# Mutating a minibinder against a GCN5-related N-acetyltransferase

The target, a GCN5-related N-acetyltransferase: MEIRPAEPADIESAVAMHDRVVPFFAVTATGLRHRLQGGQAPPPGSGTFVAAEGGRVVGWATTGLIAGSVPLDGQLRLVVDPDFRGQGIGTELLELAHGTLKAAGAVSARVFADPASVEWAARWGYRQTREVYYVGMDPRDAPPRPPVPEGLRLSALDRLDPHQVYEADEVAQRTKPGDARIAARPYDEWLAGTWKAPGLRLDLSVAALDGDRVVGFTLGNGDDRLLWSQMTATMPDQRGRGLAKLVKCEALHRAAAADITRMYTANYVGNEPMIAVNRWLGYSILARHAVLICPL

The starting minibinder, 76 residues long: SEKELSEEQKKQLIKDIMEAVKYIFSSYGLDFEKYADMIEKSLKKMNIKQLKIILYSNSWYEFNGKDYKEDYKDLK

Predicted structure:
């Protein structure tokens, strides 16, 4: 048993373990490759750690800072192969994750955990603050496209000026439910961290526009076979017009046309309008996780 | 089979981590000095195995020309 930073050679085994244990985490080889090979230096707080036995990934942890958080808040993900639990793997990986986040100045760590892990996490100081549903569907099962309201048009994001989407995303981030405090981000930080994020499928991400103004949008991140529905938002002055249904349904049809067969997303409990939209689209619940936060 | 790190070697390991993190903060336009004391205090509480892994995760072959995996491979 070896616990160490992840290497590119670990990627196939890591994807296989995630697909078997937590398919709704939507982990892709493309995403992991970029995380391990995609730049000169990862962002502060970014870490990727593996527990390996004979070349097989049996534990995996990732860390990062929550973009724009004030004070700096950390997030992490930790998965241990069920056949290898009870051997201290989770403890060692969590210690590294916390150390990495502390080394980047994070004052907290957030994790989404299976309810069965809540008691173990509590020993570390994790407290449940919220719950989240992980949901999924095959985009080929999307309902018929609703009619586009008069005066609006739909566009894939790859056909738009990033500034149009940035303005809408900044409004959406300030109104998004969650435990982290989010400061406004400079455009260049957003461009690098969001628009140019690896795996973001701008061609499968959809905006609704009133003239040149983005009034609703949805972002899809993944690879050639699966997408995570990363963010969906409607401008406050446009609520009640069905724009979330409109852009998400269009994105599902475009995903299906691009041979995407698995769509995933998550909803915080309390975001009932988006939960209803996803149910209407055909998403079903795959798991319910606790949102846990630990002071560092 | 891990050997106890001498105080001097642990100090150097922490110094290397602080330098790597400072470089990363600078590359992302973040104010390292705002967080430096808190980061250093956290590192001083960690063991050698943890510190080595953190260093390797925060250092890159291009950033200062050092190969920390080689430099610390025998430290236990």
């Amino acid at each position: 048993m070896e616990i160490r930073p992840a290497e590119p050679a670990d990627i196939e085994s890591a994807v296989a373990m995630h697909d078997r244990v937590v398919p709704f985490f939507a982990v892709t080889a493309t995403g992991l490759r970029h995380r391990l090979q995609g730049g000169q230096a990862p962002p502060p707080g970014s870490g990727t750690f593996v527990a390996a036995e004979g070349g097989r990934v049996v534990g995996w942890a990732t860390t990062g800072l929550i973009a724009g958080s004030v004070p700096l808040d950390g997030q992490l993900r930790l998965v241990v192969d069920p056949d290898f639990r009870g051997q201290g793997i989770g403890t060692e990986l969590l210690e590294l994750a916390h150390g990495t986040l502390k080394a980047a100045g994070a004052v907290s760590a957030r994790v989404f955990a299976d309810p069965a892990s809540v008691e173990w996490a509590a020993r570390w100081g994790y407290r449940q603050t919220r719950e989240v549903y992980y949901v999924g569907m095959d985009p080929r099962d999307a309902p018929p496209r609703p009619p586009v309201p008069e005066g609006l048009r739909l566009s894939a994001l790859d056909r738009l000026d990033p500034h149009q989407v940035y303005e809408a995303d900044e409004v959406a981030q300030r109104t998004k439910p969650g435990d982290a405090r989010i400061a406004a981000r400079p455009y260049d930080e957003w461009l690098a961290g969001t628009w140019k994020a690896p795996g973001l499928r701008l061609d499968l991400s959809v905006a609704a526009l009133d003239g040149d103004r983005v009034v609703g949008f949805t972002l899809g991140n993944g690879d050639d076979r699966l997408l995570w529905s990363q963010m969906t938002a409607t401008m406050p002055d446009q609520r009640g017009r069905g724009l979330a249904k409109l852009v998400k349904c269009e994105a599902l049809h475009r995903a299906a046309a691009a041979d995407i067969t698995r769509m995933y997303t998550a909803n915080y409990v309390g975001n009932e309008p988006m939960i209803a939209v996803n149910r209407w689209l055909g998403y079903s619940i795959l798991a319910r996780h606790a949102v846990l936060i630990c002071p560092l | 089979s891990e050997k106890e790190l001498s105080e001097e070697q642990k100090k150097q390991l922490i110094k290397d981590i602080m330098e790597a993190v400072k470089y990363i903060f600078s590359s992302y336009g973040l104010d390292f000095e705002k967080y430096a004391d808190m980061i250093e205090k956290s590192l001083k509480k960690m063991n050698i195995k943890q510190l080595k892994i953190i260093l390797y995760s925060n250092s890159w072959y291009e950033f200062n020309g050092k190969d920390y995996k080689e430099d610390y491979k025998d430290l236990k």

The site is largely nonpolar. It includes a proline-rich target loop from Q40 to P44, a helix bearing L96, G99 and K102 to A104, and the strand residues P5 and F49. All structures and outcomes here are computational predictions, not measurements. Mutated positions always belong to the binder. Each mutant is made from and compared with the current lead, which at first is the starting design.

## The proline-rich loop and the target helix

What comes of Y to D at position 28 with I to F at position 53? Y28, in the binder's first helix, lies against target P42, P43 and P44 and hydrogen-bonds to the backbone of A41. I53, in the third helix, touches target P5, F49 and L96.

This mutant is far less likely to bind, by the model, and has no reliable placement. Aspartate probably makes a poor substitute for a ring lying against prolines, although extra bulk at position 53 could also matter.

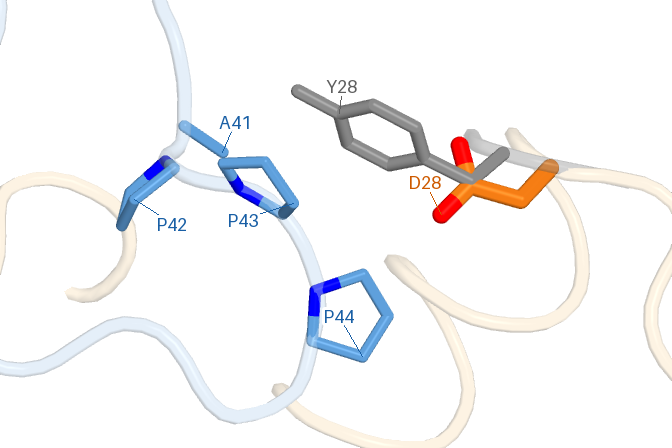
Y to D at position 28, overlaid on the lead's pose near target A41 to P44, with the old side chain gray, the new one orange and the target blue. Throughout, dashed lines are the polar contacts of just the one model drawn; the discussion ignores those that don't recur across predictions.

How does S to R at position 42 fare alone? The serine sits in the second helix, against target K102.

The mutation is predicted to be harmful. The model cannot settle on a bound arrangement, so there are no contacts to explain the drop.

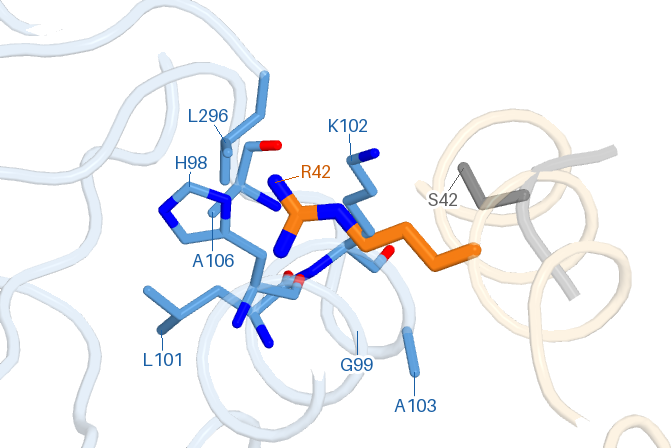
S to R at position 42, overlaid on the lead's pose near target K102, A106 and L296.

What about Y to W at position 28, L to M at 30, I to Y at 39 and S to Y at 57? Y28 covers the target's prolines, L30 grazes target P44, I39 meets target A103 to G105, and S57 touches target F49.

The combination scores far below the lead, and its position on the target is uncertain. Larger rings may crowd a close fit, but no single mutation can be blamed.

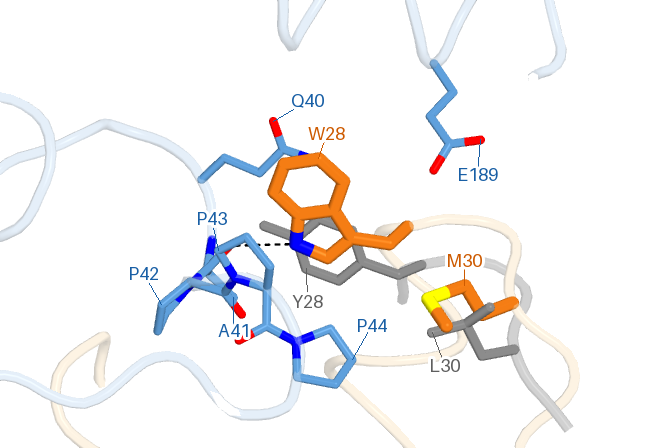
Y to W at position 28 and L to M at 30, with target Q40 to P44.

What follows from F to E at position 25, Y to V at 28, L to Q at 43 and M to H at 46? F25 spans target P44 and A104, and Y28 lies along the proline-rich loop. L43 brushes target A103, while M46 rests on target G99.

The calculation strongly disfavors this mutant and yields no dependable complex. It plausibly suffers from losing aromatic rings and bringing polar groups to a nonpolar surface.

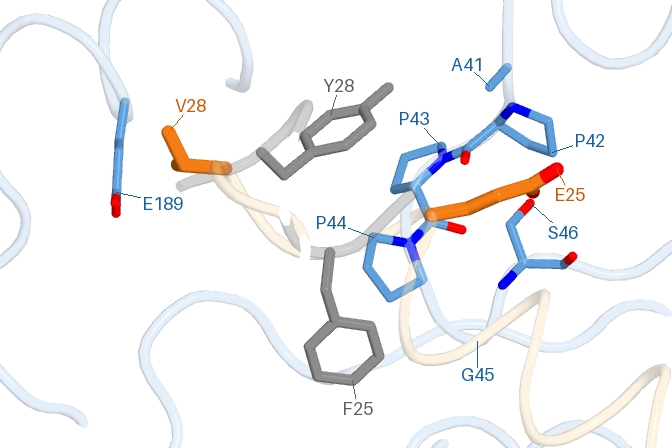
Y to V at position 28 and F to E at 25, overlaid on the lead's pose near target A41 to S46.

How does the model treat Y to L at position 28, I to L at 39, I to P at 53 and E to V at 62? Y28 meets the target's prolines, I39 the end of its helix, and I53 its P5, F49 and L96. E62, in a binder loop, has no steady partner.

Binding becomes much less likely, by the model, with no clear docking position. Proline lacks the backbone hydrogen that a helix uses, so it may distort the third helix, on top of any cost of losing Y28.

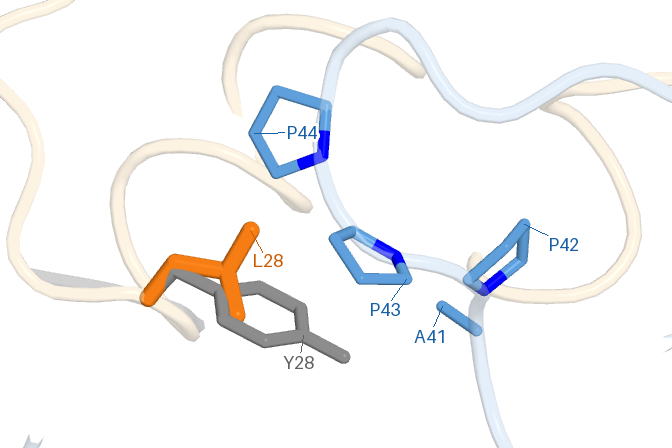
Y to L at position 28, overlaid on the lead's pose near target A41 to P44.

And Y to G at position 28, S to D at 42, I to L at 54 and W to Y at 60? Y28 and W60 both lie against the proline-rich loop, W60 at target Q40 to P42. S42 touches target K102, and I54 target G99.

This set is predicted to be very harmful, and the binder cannot be placed with confidence. Every mutant lacking Y28 has fallen far, which suggests that the tyrosine matters, though each carries other mutations too.

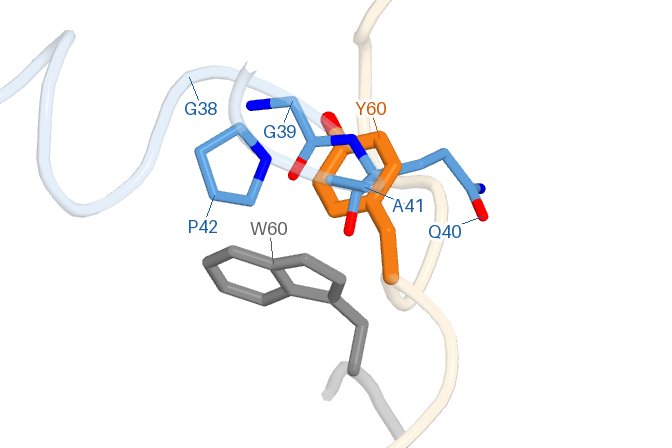
W to Y at position 60, overlaid on the lead's pose near target G38 to P42.

What is the effect of I to L at position 24 with S to K at position 27? Both are in the first helix, where I24 touches target P43 and P44 and S27 makes no lasting contact.

The pair scores far above the starting design, and this mutant becomes the current lead. L24 keeps only target P44, while K27 reaches target Q40 and A41. Lysine's long chain may extend coverage of the loop, and both new residues generally suit helices better than the old ones. Their contributions cannot be separated.

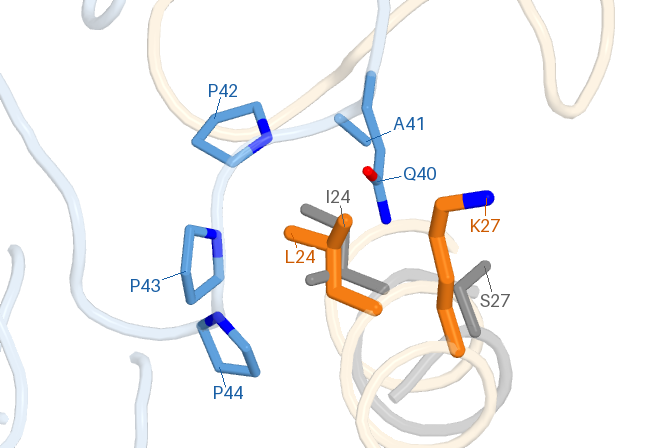
I to L at position 24 and S to K at 27, with target Q40 to P44.

## The strand patch and the end of the target helix

What happens with M to Q at position 46 and S to F at position 57? M46 rests on target G99, and S57 now only skims target P5 and F49.

The mutant is strongly disfavored by the calculation, which finds no trustworthy pose. Glutamine may be too polar for the surface at target G99, or phenylalanine too large for the serine's space.

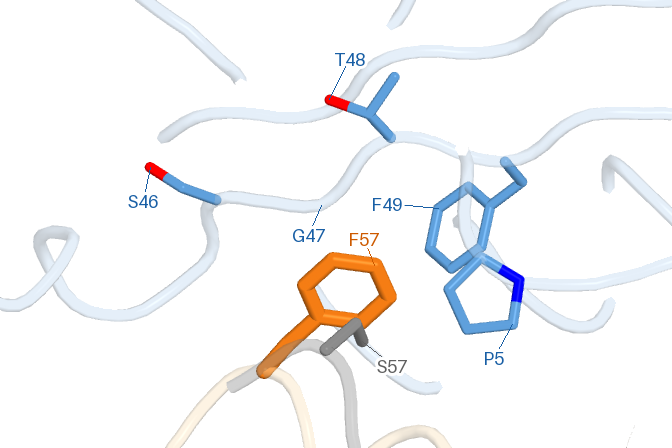
S to F at position 57, with target P5 and S46 to F49.

How do L to I at position 24, F to Y at 25, I to V at 53 and W to Y at 60 fare together? On the target, L24 touches P44; F25 touches P44, L72 and A104; I53 touches P5, F49 and L96; and W60 touches A41 and P42.

They score far below the current lead, yet most contacts survive. V53 and Y60 keep the same partners, I24 regains target P43, and Y25 loses target L72 but hydrogen-bonds to the backbone of target A104. These small differences do not explain so large a fall.

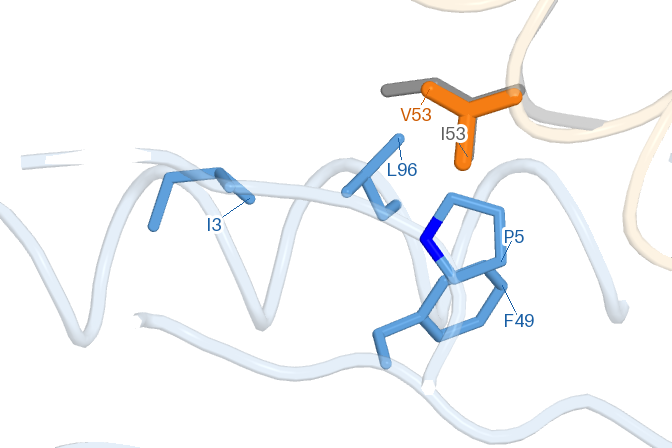
I to V at position 53, with target I3, P5, F49 and L96.

What does S to R at position 42 do alongside L24 and K27? The serine still touches target K102.

Here it is predicted to be helpful, and R42 joins the current lead. It lies against target K102 and hydrogen-bonds to the backbones of target K102, A106 and L296. Elsewhere, binder Y56 and Y72 replace I53 against target P5, and W60 leaves target P42. Arginine's long reach and hydrogen-bond donors probably suit the exposed carbonyls around the helix end. Since the same mutation is disfavored in the starting design, its benefit seems to depend on the changes in the first helix.

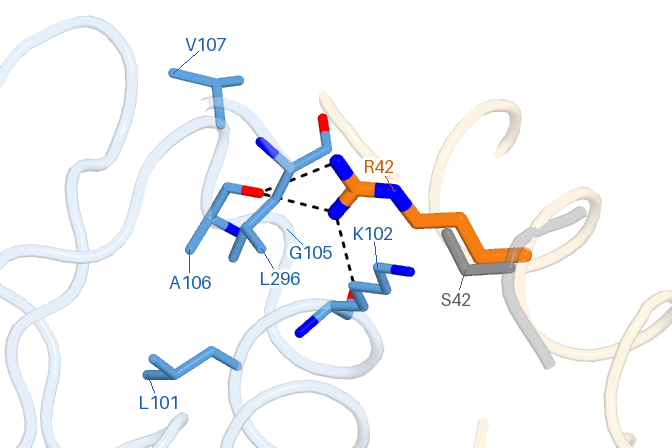
S to R at position 42, with target K102, A106 and L296.

## Around target P44, L72 and K102

What comes of L to Y at position 30 with F to Y at position 63? Both are loop residues. L30 lightly brushes target P44, L65 and L72, and F63 has no regular contact.

The pair is predicted to be harmless but no improvement, so the lead stays. Y30 sits more fully against those same target residues, while Y63 stays free. Binder W60 and E62 gain contacts on the proline-rich loop, and L24 loses target A41. More contact evidently need not mean a better prediction.

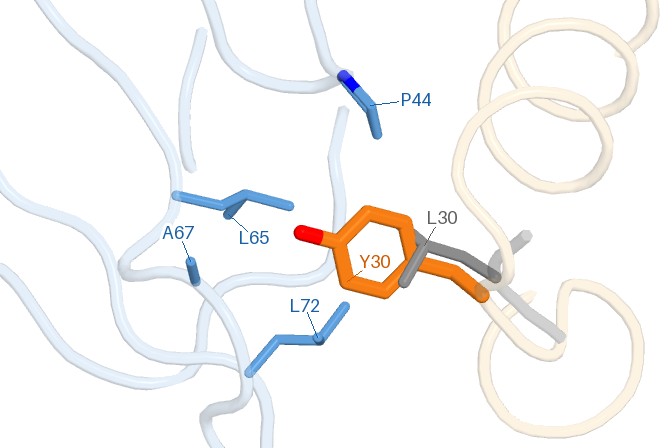
L to Y at position 30, with target P44, L65, A67 and L72.

What about R to N at position 42, again with F to Y at position 63? R42 hydrogen-bonds to the target backbone at K102, A106 and L296, and F63 has no steady partner.

This mutant scores about level with the lead and is not kept. N42 retains the packing and hydrogen bond at target K102, and Y63 remains free. Binder Y56 and Y72 lose target P5, while W60 regains target P42. The bond to target K102 may supply much of what position 42 offers.

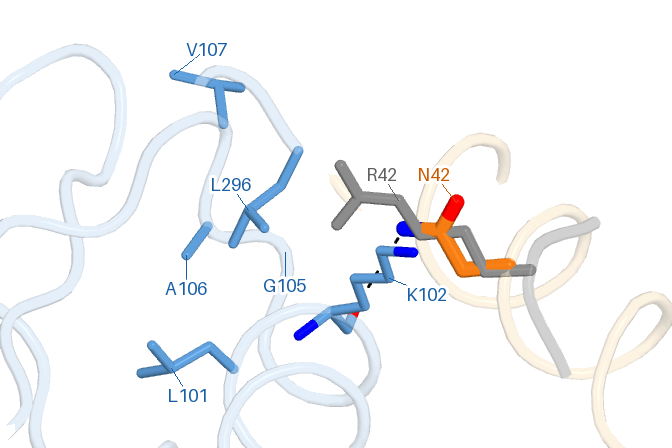
R to N at position 42, with target K102, A106 and L296.

How does the binder respond to L to V at position 24 and L to I at position 30? L24 now touches target A41 and P44, and L30 grazes target P44, L65 and L72.

By the model, it is far less likely to bind. The pose shifts, and neither new residue holds a contact. F25 loses target A104, and Y28 loses both target P42 and its hydrogen bond to target A41. Side chains that branch next to the backbone may seat this region differently, though neither mutation is tested alone.

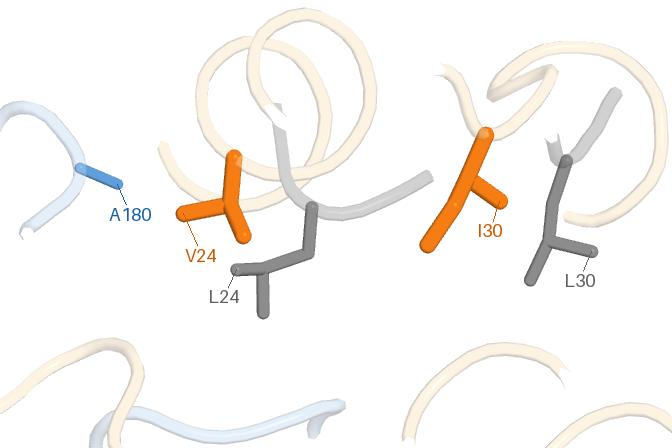
L to V at position 24 and L to I at 30, with the old binder overlaid on the new pose and target A180 drawn.

What follows from F to M at position 25 and Y to M at position 72? F25 touches target P44, L72 and A104, and the binder's Y72, in its fourth helix, touches target P5.

The calculation has no clear preference, so the lead is unchanged. M25 keeps only target P44, and M72 still meets target P5. A flexible nonpolar chain appears able to stand in for either ring.

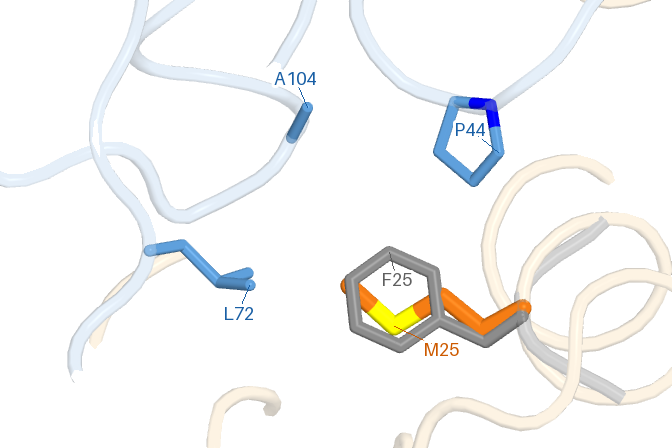
F to M at position 25, with target P44, L72 and A104.

## The binder's loops and their neighbors

What results from W to A at position 60, F to E at 63, Y to F at 72 and K to I at 76? W60 and F63 have no stable contacts in this lead. Y72 touches target P5, and K76 sits near the like charge of target R4.

The set is favored by the calculation and becomes the current lead. I76 rests on target P5, E63 grazes target G39 and A41, and A60 and F72 have no steady partners. Binder E62 gains a backbone-to-backbone hydrogen bond with target Q40, while L24 loses target A41. Relief of charge repulsion and a better-seated loop are both plausible reasons, but neither is isolated.

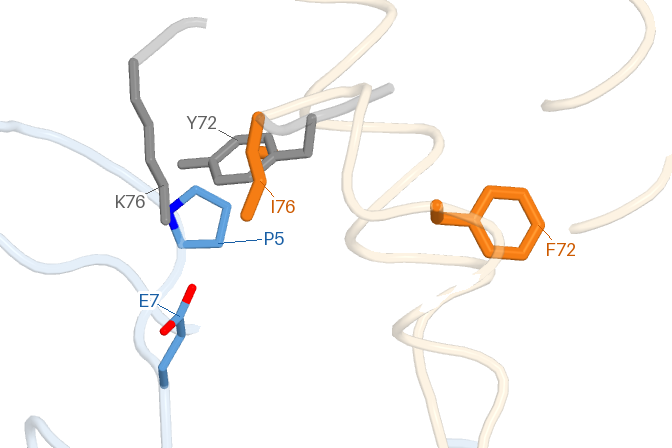
K to I at position 76 and Y to F at 72, with the old binder overlaid on the new pose near target P5 and E7.

How do L to F at position 24, R to Y at 42, E to K at 62 and I to R at 76 fare? L24 touches target P44, and R42 bonds to the target backbone at K102, A106 and L296. E62 meets target G39 and Q40, and I76 meets target P5.

Together they are predicted to be very harmful, leaving no credible bound structure. Tyrosine probably cannot reproduce arginine's bonds, and R76 may restore the repulsion with target R4, although the other mutations could contribute.

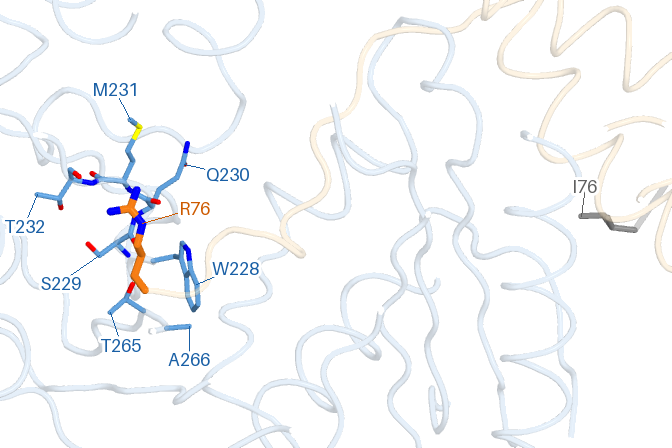
I to R at position 76, overlaid on the lead's pose, with target W228 to T232, T265 and A266 drawn.

What happens with M to Q at position 38 and Y to L at position 61? M38, in the second helix, lies on target G105, and the loop residue Y61 lies on target A41 and P42.

The mutant scores far below the lead. It docks differently, with Q38 making no steady contact and L61 against target G64 to A67. Either original residue, or both, may help fix the binder's orientation.

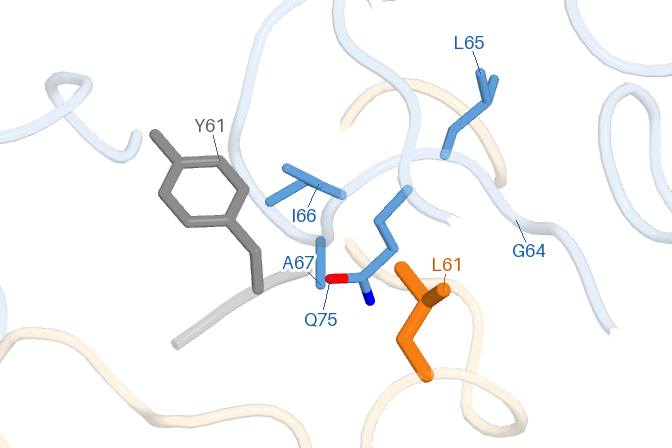
Y to L at position 61, with the old binder overlaid on the new pose near target G64 to A67 and Q75.

## The whole interface

The best design overall carries L24, K27, R42, A60, E63, F72 and I76. It is far more likely to bind than the start, by the model, and its interface is predicted with confidence.

Its sequence: SEKELSEEQKKQLIKDIMEAVKYLFSKYGLDFEKYADMIEKRLKKMNIKQLKIILYSNSAYEENGKDYKEDFKDLI

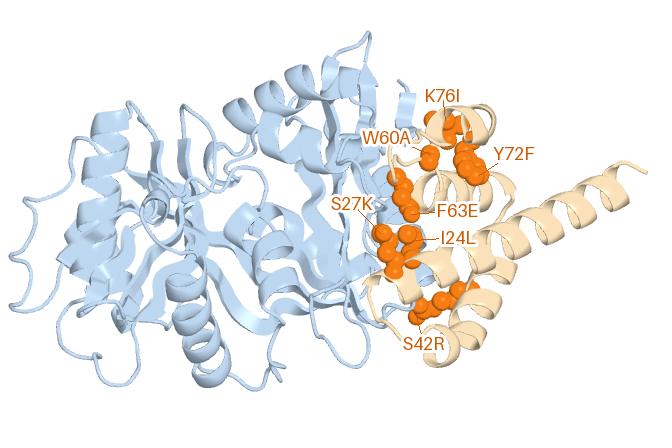
The final complex, with the target pale blue, the binder pale orange and side chains that differ from the start as orange spheres.

What does this target want from a binder? The predictions favor rings and nonpolar chains along its proline-rich loop: binder L24, F25, Y28 and Y61, with K27 alongside and hydrogen bonds to the target backbone from Y28 and E62. Methionine appears tolerable at position 25, as does tyrosine at 30. On and just beyond the target helix, they favor nonpolar M38, I39, M46 and I54, plus a hydrogen-bond donor at position 42, arginine or perhaps asparagine, once L24 and K27 are present. Binder I53, Y56 and I76 cover the patch formed by target P5, F49 and L96.

The calculation disfavors mutants that replace Y28, put polar residues at these nonpolar contacts, introduce proline into the third helix, add a large ring at position 57 or give up leucine at 24. A positive charge near target R4 also seems best avoided. These cautions all come from combined mutations, so each is an inference about its position.